Engineer: The target, an outer membrane lipoprotein-sorting protein from Sphingobacteriaceae, mixes aromatic and aliphatic surfaces with charged side chains. How does a binder cover the greasy parts while satisfying the polar ones?

Target: MRKTTLLFAFFFAIVFSLSAQNLPNKDVVLEKVWKAVGGKSAFEKSRYLEFTFAPIRQGNQSAGRHHIWDRYTGDYRFESTADNGTKTVVLFNVNNKKGKAYENGNLLPDSTSNKIINRAYAAYINDSYWLMSPLKLQDEGVNTQLEDNQEINNQTCNVIHLNFDKVGLTPGDQYWMYVNEKTGEIIQWKFLLQNQKNSSIFEWEPYQDLGNGLKLSVKKTNKESSTSIYFPVAKVLQKVDNNIFTKP

Starting 94-residue minibinder: MTLREEAEELKKEADEMIERGFDTNNPEDKKEFKSLINRLWDAVFEADDQGDKELMRFILLTLRSLFFYDFKAQANSSGPIDDRLFYINLPWVE

Modelled complex:
């Protein structure tokens, strides 16, 4: 009886060891995605990120939303400009959503600041996901499934489907990442928002180096419209003046 | 009126605005859109303050419907997308 139990336990251990040595195709694809962006090390070393999120419609580029992010502390500068020229600056921490908001250099009252900080936080989530989603496929609460390969513009792609466990603001959203089989670069994504009937498809331009060997796509174009999401600024900063996080 | 009842009224208003059609490059439509968006954001903040995650998500989906409509559009708009109004992809992962 005990010898039989040990034999079953040993057999299970051998089976698990053999399965671990044979990485699933999904893990191979995810490793290619990491390699294409420059590896986990390039991302981990990239403390300060600066980027501008600027949608384009029919060739008309918006003024853009501007971000400077200390990824090690969560300290954050967010800037936007209204149609009438009013400049909003939000100096906050993305880990606790505390900070101050300014209009044209004037500190806003606490209640108004809190509302504006919440909107800046939503922009941080939206804008950074457009830029950095390849770095987030294995984050806690993200479920990945490998689907059949597809041909996109004569390129064989591995297809990674994403969904989310009960986390985030819209956990019912679904994403499909089309990974060029040879390069590991994502060349297209599709998303289906949980309250929408139809998906959206954006074609990704080839990756470029933002600094420290961190490589990401800075332009995504909707195939069915003349709409693009563009990052006219996307770079790793080696150092940041302390005033960036403390002065509007 | 409860916050849930207010959220349902705001959703009805948003659905009617989408059904009618709007273009945020039209100044009158943009004014109506901004007014509705601000009231929806206020409701999101209040639901979050109450700790009511289900209600907060309901209101965020209403907001997203308006943003997505404006983005997908009436796509013949010749002006730029107002980037201050773009909140479509909100997966939160920490």
């Amino acid at each position: 009886m005990r010898k039989t139990t040990l034999l079953f336990a040993f057999f299970f251990a051998i089976v698990f060891s053999l399965s671990a040595q044979n990485l699933p195709n999904k893990d191979v694809v995810l490793e290619k995605v990491w390699k294409a962006v420059g590896g986990k090390s390039a991302f981990e070393k990239s403390r300060y990120l600066e980027f501008t999120f600027a949608p384009i419609r029919q060739g008309n580029q918006s003024a853009g939303r501007h971000h400077i992010w200390d990824r090690y502390t969560g300290d954050y500068r967010f800037e936007s400009t209204a149609d009438n020229g009013t400049k909003t600056v939000v100096l906050f921490n993305v880990n606790n959503k505390k900070g101050k908001a300014y209009e044209n250099g004037n500190l806003l009252p606490d209640s108004t600041s809190n509302k504006i900080i919440n909107r800046a936080y939503a922009a941080y989530i939206n804008d950074s996901y457009w830029l950095m989603s390849p770095l987030k496929l294995q984050d806690e609460g993200v479920n990945t499934q490998l689907e059949d390969n597809q041909e996109i513009n004569n390129q064989t792609c591995n297809v990674i489907h994403l969904n989310f466990d009960k986390v985030g603001l819209t956990p019912g959203d679904q994403y499909w990442m089309y990974v060029n089989e040879k390069t590991g670069e994502i060349i297209q994504w599709k998303f289906l928002l949980q309250n929408q009937k139809n998906s959206s498809i954006f074609e990704w331009e080839p990756y470029q180096d933002l600094g420290n060997g961190l490589k990401l796509s800075v332009k995504k174009t909707n195939k069915e419209s003349s709409t693009s999401i563009y990052f006219p600024v996307a770079k790793v900063l080696q150092k940041v003046d302390n005033n960036i996080f403390t002065k509007p | 009126m409860t916050l849930r009842e207010e959220a349902e009224e705001l959703k009805k208003e948003a659905d009617e605005m989408i059904e009618r059609g709007f273009d945020t490059n039209n100044p009158e439509d943009k004014k109506e859109f901004k007014s509705l968006i601000n009231r929806l954001w206020d409701a999101v903040f209040e639901a979050d303050d109450q700790g009511d995650k289900e209600l907060m998500r309901f209101i965020l989906l209403t907001l997203r419907s308006l943003f997505f409509y404006d983005f997908k559009a009436q796509a013949n708009s010749s002006g730029p997308i107002d980037d201050r109004l773009f909140y479509i992809n909100l997966p939160w992962v920490e």

Analyst: It uses its second and third helices and a long terminal loop. All structures and outcomes here are computed predictions, not laboratory measurements.

Engineer: What does Arg57Met/Leu61Gln/Ile81Glu do?

Analyst: Predicted affinity decreases, so the start remains the current lead. Binder position 57 loses its hydrogen bond to the target's Gly168 backbone, and position 61 only grazes target Gln194. Binder Glu81 leaves target Pro55 and Arg57 for Ser62, possibly sacrificing useful nonpolar packing.

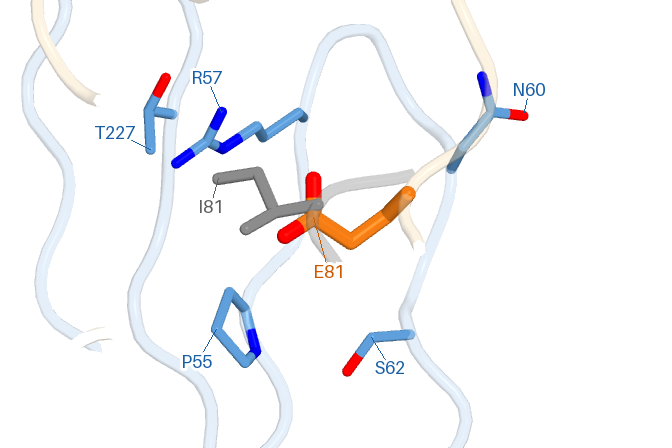
Ile81Glu near target Pro55, Arg57 and Ser62, with the old side chain gray, the new orange and target residues blue. In every panel, a dashed line is a polar contact in that particular model; the description keeps to bonds found in a majority of the models.

Engineer: And Asn38Asp/Asn89Asp/Val93Ile?

Analyst: This candidate is computed to be favorable and becomes the current lead. In the binder's loop, the larger Ile93 reaches target Phe164, a plausible hydrophobic gain. Binder Asp38 still hydrogen-bonds to target Arg119, while Asp89 loses bonds to target Trp130 and Tyr175. No mutation can be credited alone.

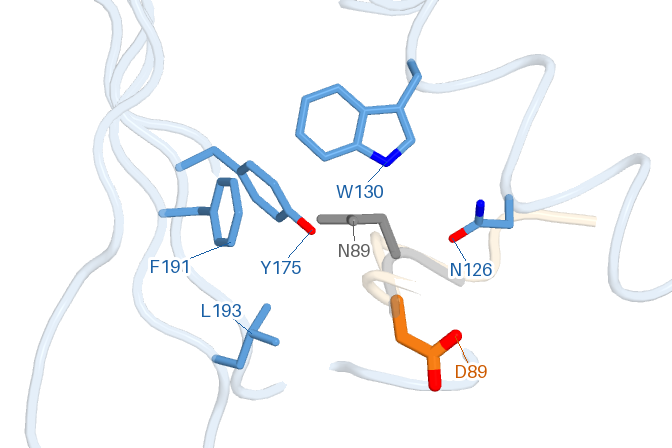
Asn89Asp near target Asn126, Trp130 and Tyr175.

Engineer: How about Phe45His/Arg57Tyr/Trp92Met?

Analyst: It is predicted to weaken binding greatly. Binder positions 45 and 92 both lose target Tyr121, and position 57 loses hydrogen bonds to the target's Lys166 and Gly168 backbone. New bonds to target Asn118 and Leu169 apparently cannot compensate.

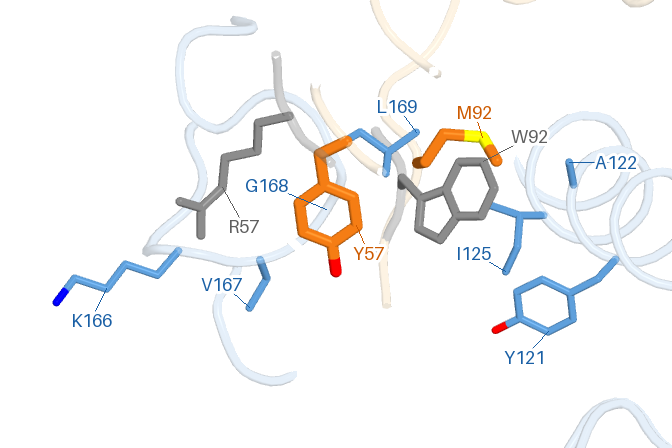
Trp92Met and Arg57Tyr near target Tyr121, Gly168 and Leu169.

Engineer: What about Val44Phe/Asp48Glu/Phe68Val?

Analyst: Predicted affinity increases, and all three carry forward. On the binder's second helix, Phe44 reaches target Leu169 where valine had no lasting contact, and Glu48 keeps the salt bridge to target Lys97. Binder Val68 gives up target Phe191 and Leu193, a loss that covering Leu169 may outweigh.

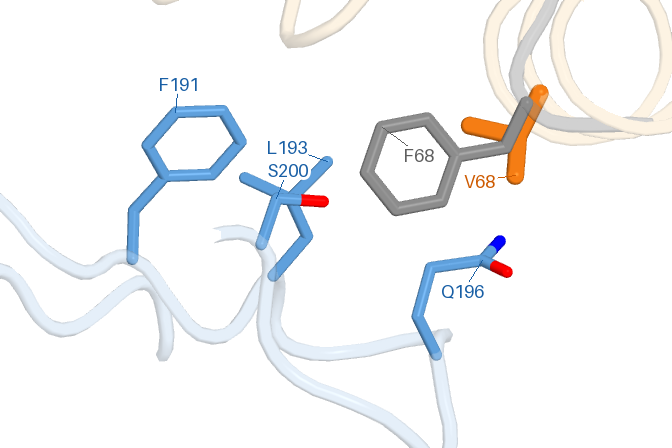
Phe68Val near target Phe191, Leu193 and Gln196.

Engineer: How does Phe44Val/Ile88Ala/Glu94Arg fare?

Analyst: It is computed to be strongly unfavorable. Binder Val44 loses target Leu169, and Arg94 loses target Tyr121 and Ile125. Binder Ala88 keeps target Trp130 but not Phe191, Phe202 or Ile229, probably leaving that hydrophobic pocket underfilled.

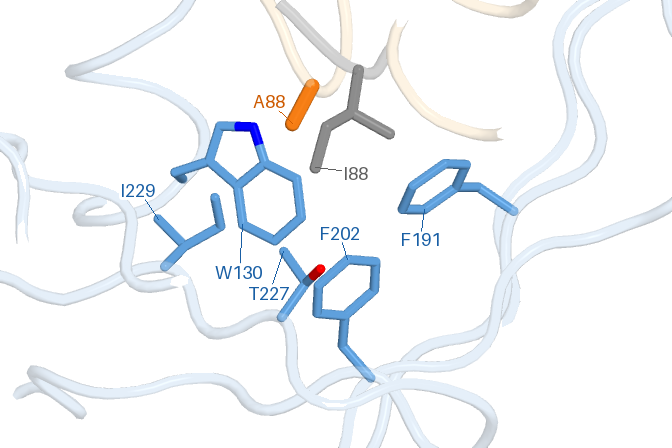
Ile88Ala near target Trp130, Phe191 and Phe202.

Engineer: And Asp38Glu/Asp83Glu/Arg84Ile?

Analyst: Predicted affinity decreases sharply, and the pose shifts. Binder Asp83 hydrogen-bonds along target residues Ser62 to Arg65; glutamate, perhaps too long for that niche, pairs with target Arg119 instead. Binder Ile84 loses target Ala82, while Glu38 retains its salt bridge.

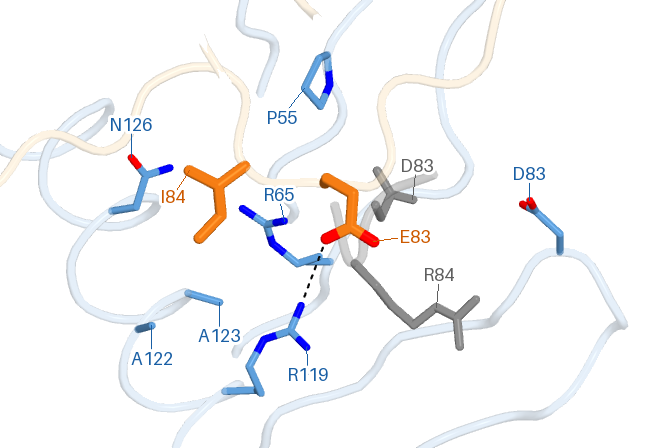
Asp83Glu and Arg84Ile near target Arg65, Arg119 and Asn126.

Engineer: What happens with Asp42Tyr/Pro91Leu/Ile93Ser?

Analyst: Binding is predicted to weaken greatly, again with a shifted pose. Neutral Tyr42 cannot keep the binder's salt bridge to target Lys115. Both loop mutations lose target Tyr129, and Ser93 also loses target Phe164, suggesting this aromatic patch needs closely fitting nonpolar partners.

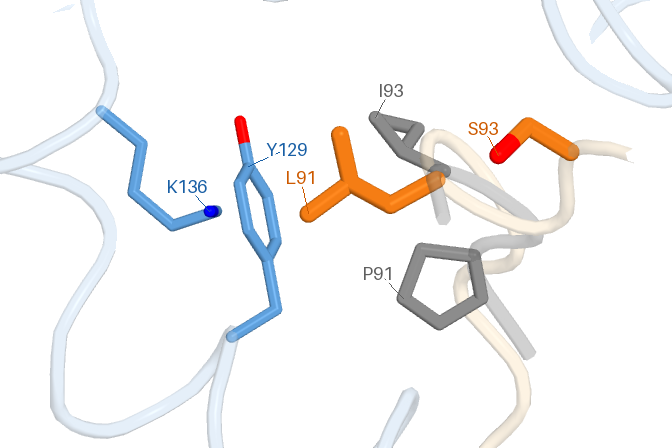
Pro91Leu and Ile93Ser near target Tyr129 and Lys136, with the old binder superimposed on the new pose.

Engineer: And Trp41Gln/Phe45His/Ser77Asn?

Analyst: That combination is computed to be highly unfavorable. Binder Gln41 hydrogen-bonds to target Arg119 but loses Ala122, and losing the broad indole surface may matter. Binder His45 still meets target Asn118, while Asn77 drops a backbone hydrogen bond to target Arg57.

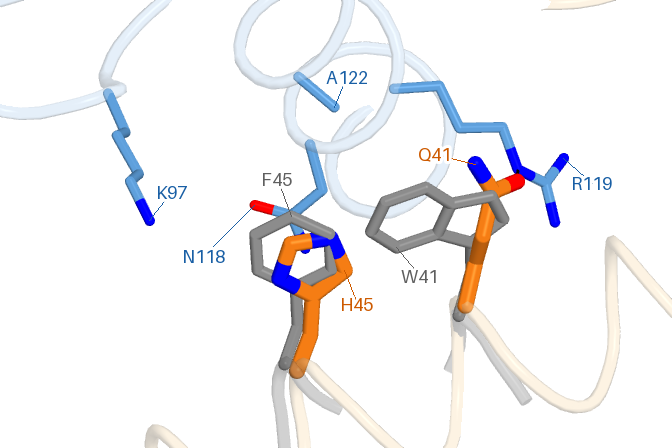
Phe45His and Trp41Gln near target Asn118, Arg119 and Ala122.

Engineer: What does Arg64Phe/Asn76Tyr/Ser77Gln do?

Analyst: Predicted affinity decreases steeply. No reliable pose emerges, so the new contacts are unknown. In the current lead, binder Arg64 pairs with target Asp173, which phenylalanine cannot do, and binder Asn76 and Ser77 hydrogen-bond to target Ser226 and Arg57, respectively.

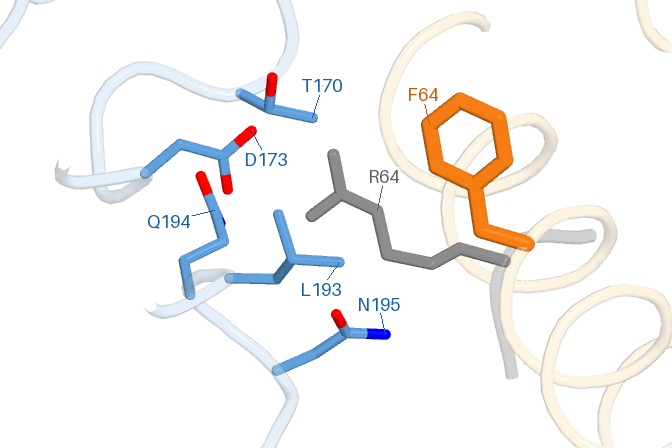
Arg64Phe superimposed on the earlier pose, near target Thr170, Asp173 and Leu193.

Engineer: How about Leu60Gln/Phe86Tyr/Pro91Val?

Analyst: It is predicted to weaken binding substantially. Binder Tyr86 gains a hydrogen bond to target Arg57 but loses Ile229, and binder Val91 exchanges target Asn126 for Tyr175. Binder Gln60 sets an amide against target Leu169. Added polarity may suit these greasy surfaces poorly.

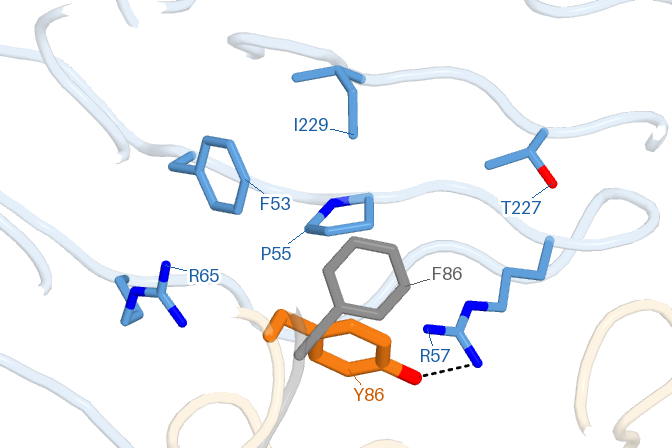
Phe86Tyr near target Phe53, Arg57 and Ile229.

Engineer: And Arg84Tyr alone?

Analyst: The mutation is computed to be unfavorable. This binder loop residue leaves target Ala82 to lie against and hydrogen-bond with target Arg119. Binder Pro80 and Asp89 lose hydrogen bonds, so the new contact may disturb the loop.

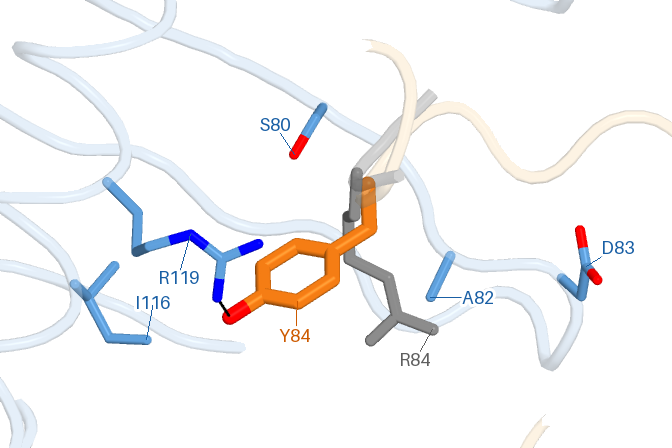
Arg84Tyr near target Ala82 and Arg119.

Engineer: What about Leu60Gln/Arg64Trp/Ile93Met?

Analyst: A large decrease in affinity is predicted. Binder Trp64 keeps target Leu193 but forfeits the Asp173 salt bridge and Asn195 hydrogen bond, suggesting bulk cannot replace charge. Binder Gln60 also loses target Leu169, and Met93 loses target Tyr129.

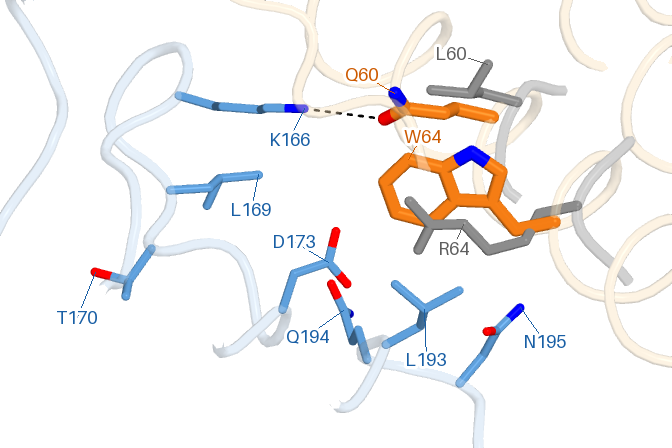
Arg64Trp and Leu60Gln near target Leu169, Asp173 and Leu193.

Engineer: And Arg84Glu alone?

Analyst: It is predicted to strengthen binding and becomes the current lead. Binder Glu84 stays against target Ala82, while binder Tyr87 gains packing and a hydrogen bond with target Ala123. A negative charge may suit the vicinity of target Arg119, but Glu84 forms no salt bridge, so its contacts leave the reason uncertain.

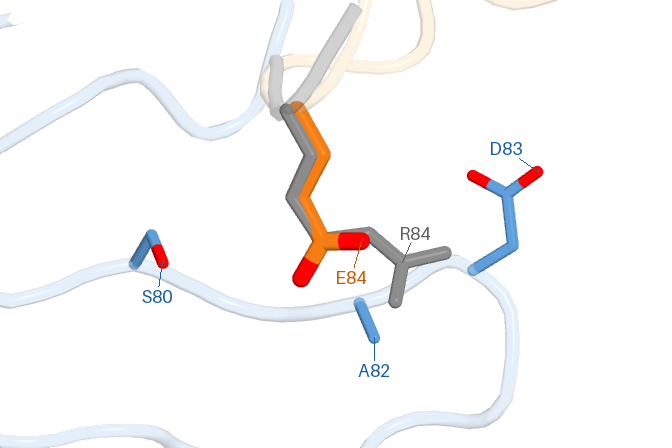
Arg84Glu near target Ser80, Ala82 and Asp83.

Engineer: How does Asp38Tyr/Ala75Phe/Trp92Glu fare?

Analyst: It is computed to be very unfavorable, with no trustworthy pose. In the current lead, binder Trp92 lies against target Tyr121, Ala122, Ile125 and Leu169, probably a costly place for a carboxylate. Binder position 38 also loses the charge that pairs with target Arg119; the effect at 75 is unclear.

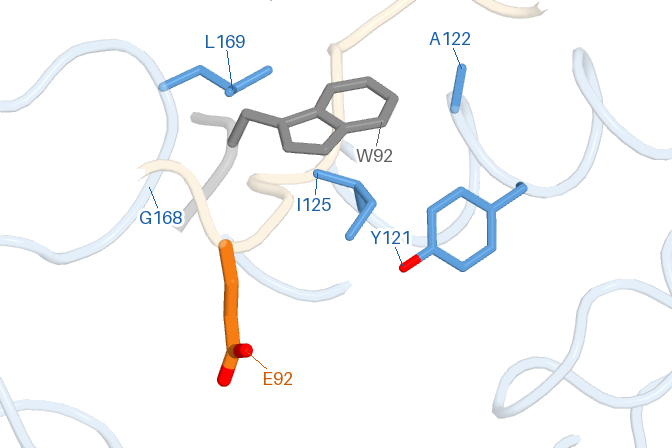
Trp92Glu superimposed on the earlier pose, near target Tyr121, Ile125 and Leu169.

Engineer: What happens with Ala75Leu/Phe86Leu/Tyr87Leu?

Analyst: Predicted affinity decreases markedly. Binder Leu75 picks up target Ser225, but Leu86 loses target Phe53 and Ile229, and Leu87 loses target Arg65 and Ala123. Leucine is hydrophobic yet seems to lack the rings' reach.

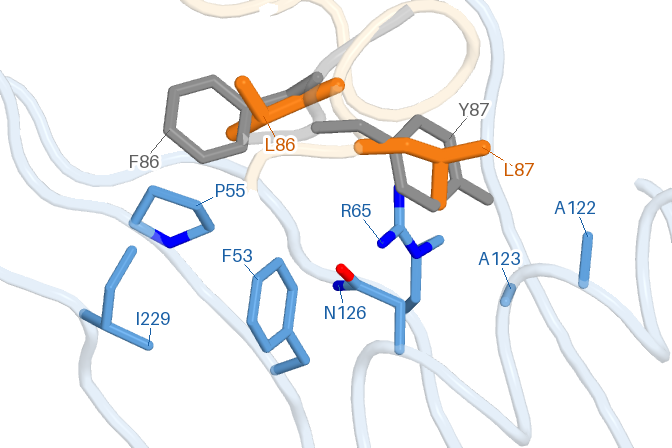
Phe86Leu and Tyr87Leu near target Phe53, Arg65, Ala123 and Ile229.

Engineer: And Ile37Met/Asp38Thr/Leu61Arg?

Analyst: Predicted affinity is about unchanged, so the current lead stays. Binder Met37 and Thr38 make no lasting contact, removing a salt bridge to target Arg119, and binder Arg61 retains only target Asn195. New hydrogen bonds to the target's backbone from Lys166 to Gly168 may compensate.

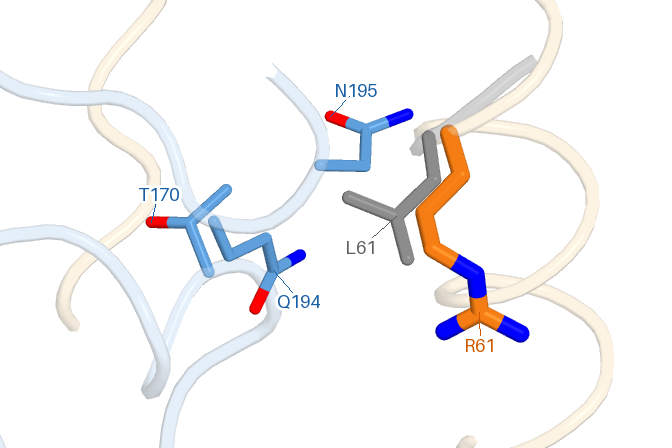
Leu61Arg near target Thr170, Gln194 and Asn195.

Engineer: What about Asp38Phe/Leu60Lys/Gln74Thr?

Analyst: This candidate is computed to be roughly neutral and is not kept. Binder Phe38 replaces the salt bridge to target Arg119 with packing, and Thr74 hydrogen-bonds to target Arg57. Binder Lys60 still touches target Leu169, perhaps through its hydrocarbon stem.

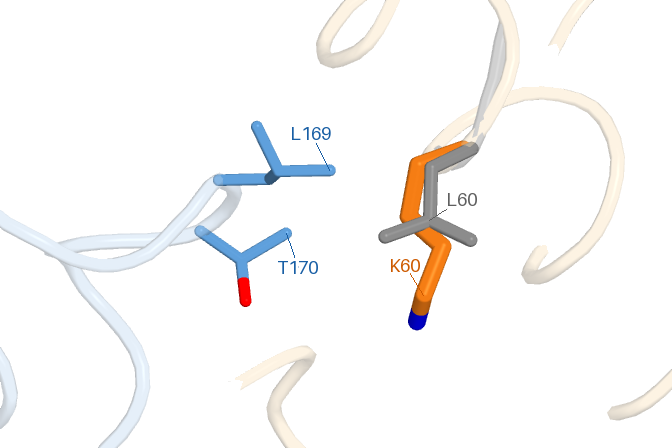
Leu60Lys near target Leu169 and Thr170.

Engineer: Which design comes out best?

Analyst: The one carrying Asn38Asp/Val44Phe/Asp48Glu/Phe68Val/Arg84Glu/Asn89Asp/Val93Ile. It is computed to be far more favorable than the start, with a confidently modelled interface.

Final sequence: MTLREEAEELKKEADEMIERGFDTNNPEDKKEFKSLIDRLWDAFFEAEDQGDKELMRFILLTLRSLFVYDFKAQANSSGPIDDELFYIDLPWIE

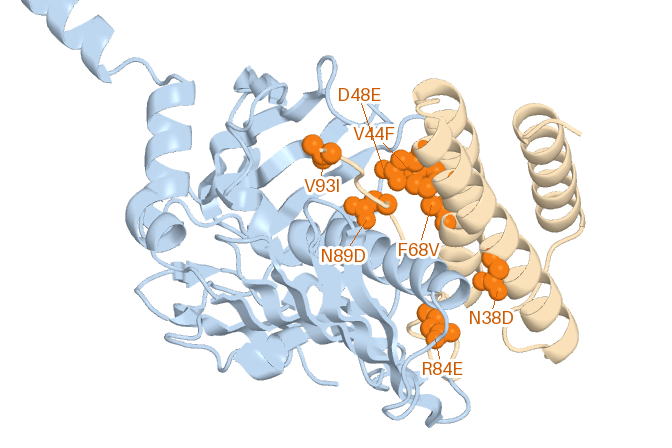
The final complex, with the target pale blue, the binder pale orange and side chains that differ from the start as orange spheres.

Engineer: So what does this target want from a binder?

Analyst: Most mutations come in groups, so individual roles are largely inferred. The predictions favor a loop with closely fitting hydrophobic side chains: Phe86 against target Phe53 and Ile229, Tyr87 against target Ala123, Ile88 among target Trp130, Phe191 and Phe202, Pro91 and Ile93 on target Tyr129, and Trp92 between target Tyr121 and Leu169. That loop also suits a short, hydrogen-bonding aspartate at 83 and, as single mutations show, glutamate over arginine or tyrosine at 84.

On the binder's helices, they favor aromatic Trp41 and Phe44, Arg57 bonding to the target's backbone, and Asp42 and Arg64 pairing with target Lys115 and Asp173. Binder positions 38, 60 and 61 tolerate some substitutions. The predictions disfavor shrinking the loop's hydrophobic anchors, making them polar, or replacing the helical salt bridges at 42 and 64 with aromatic bulk.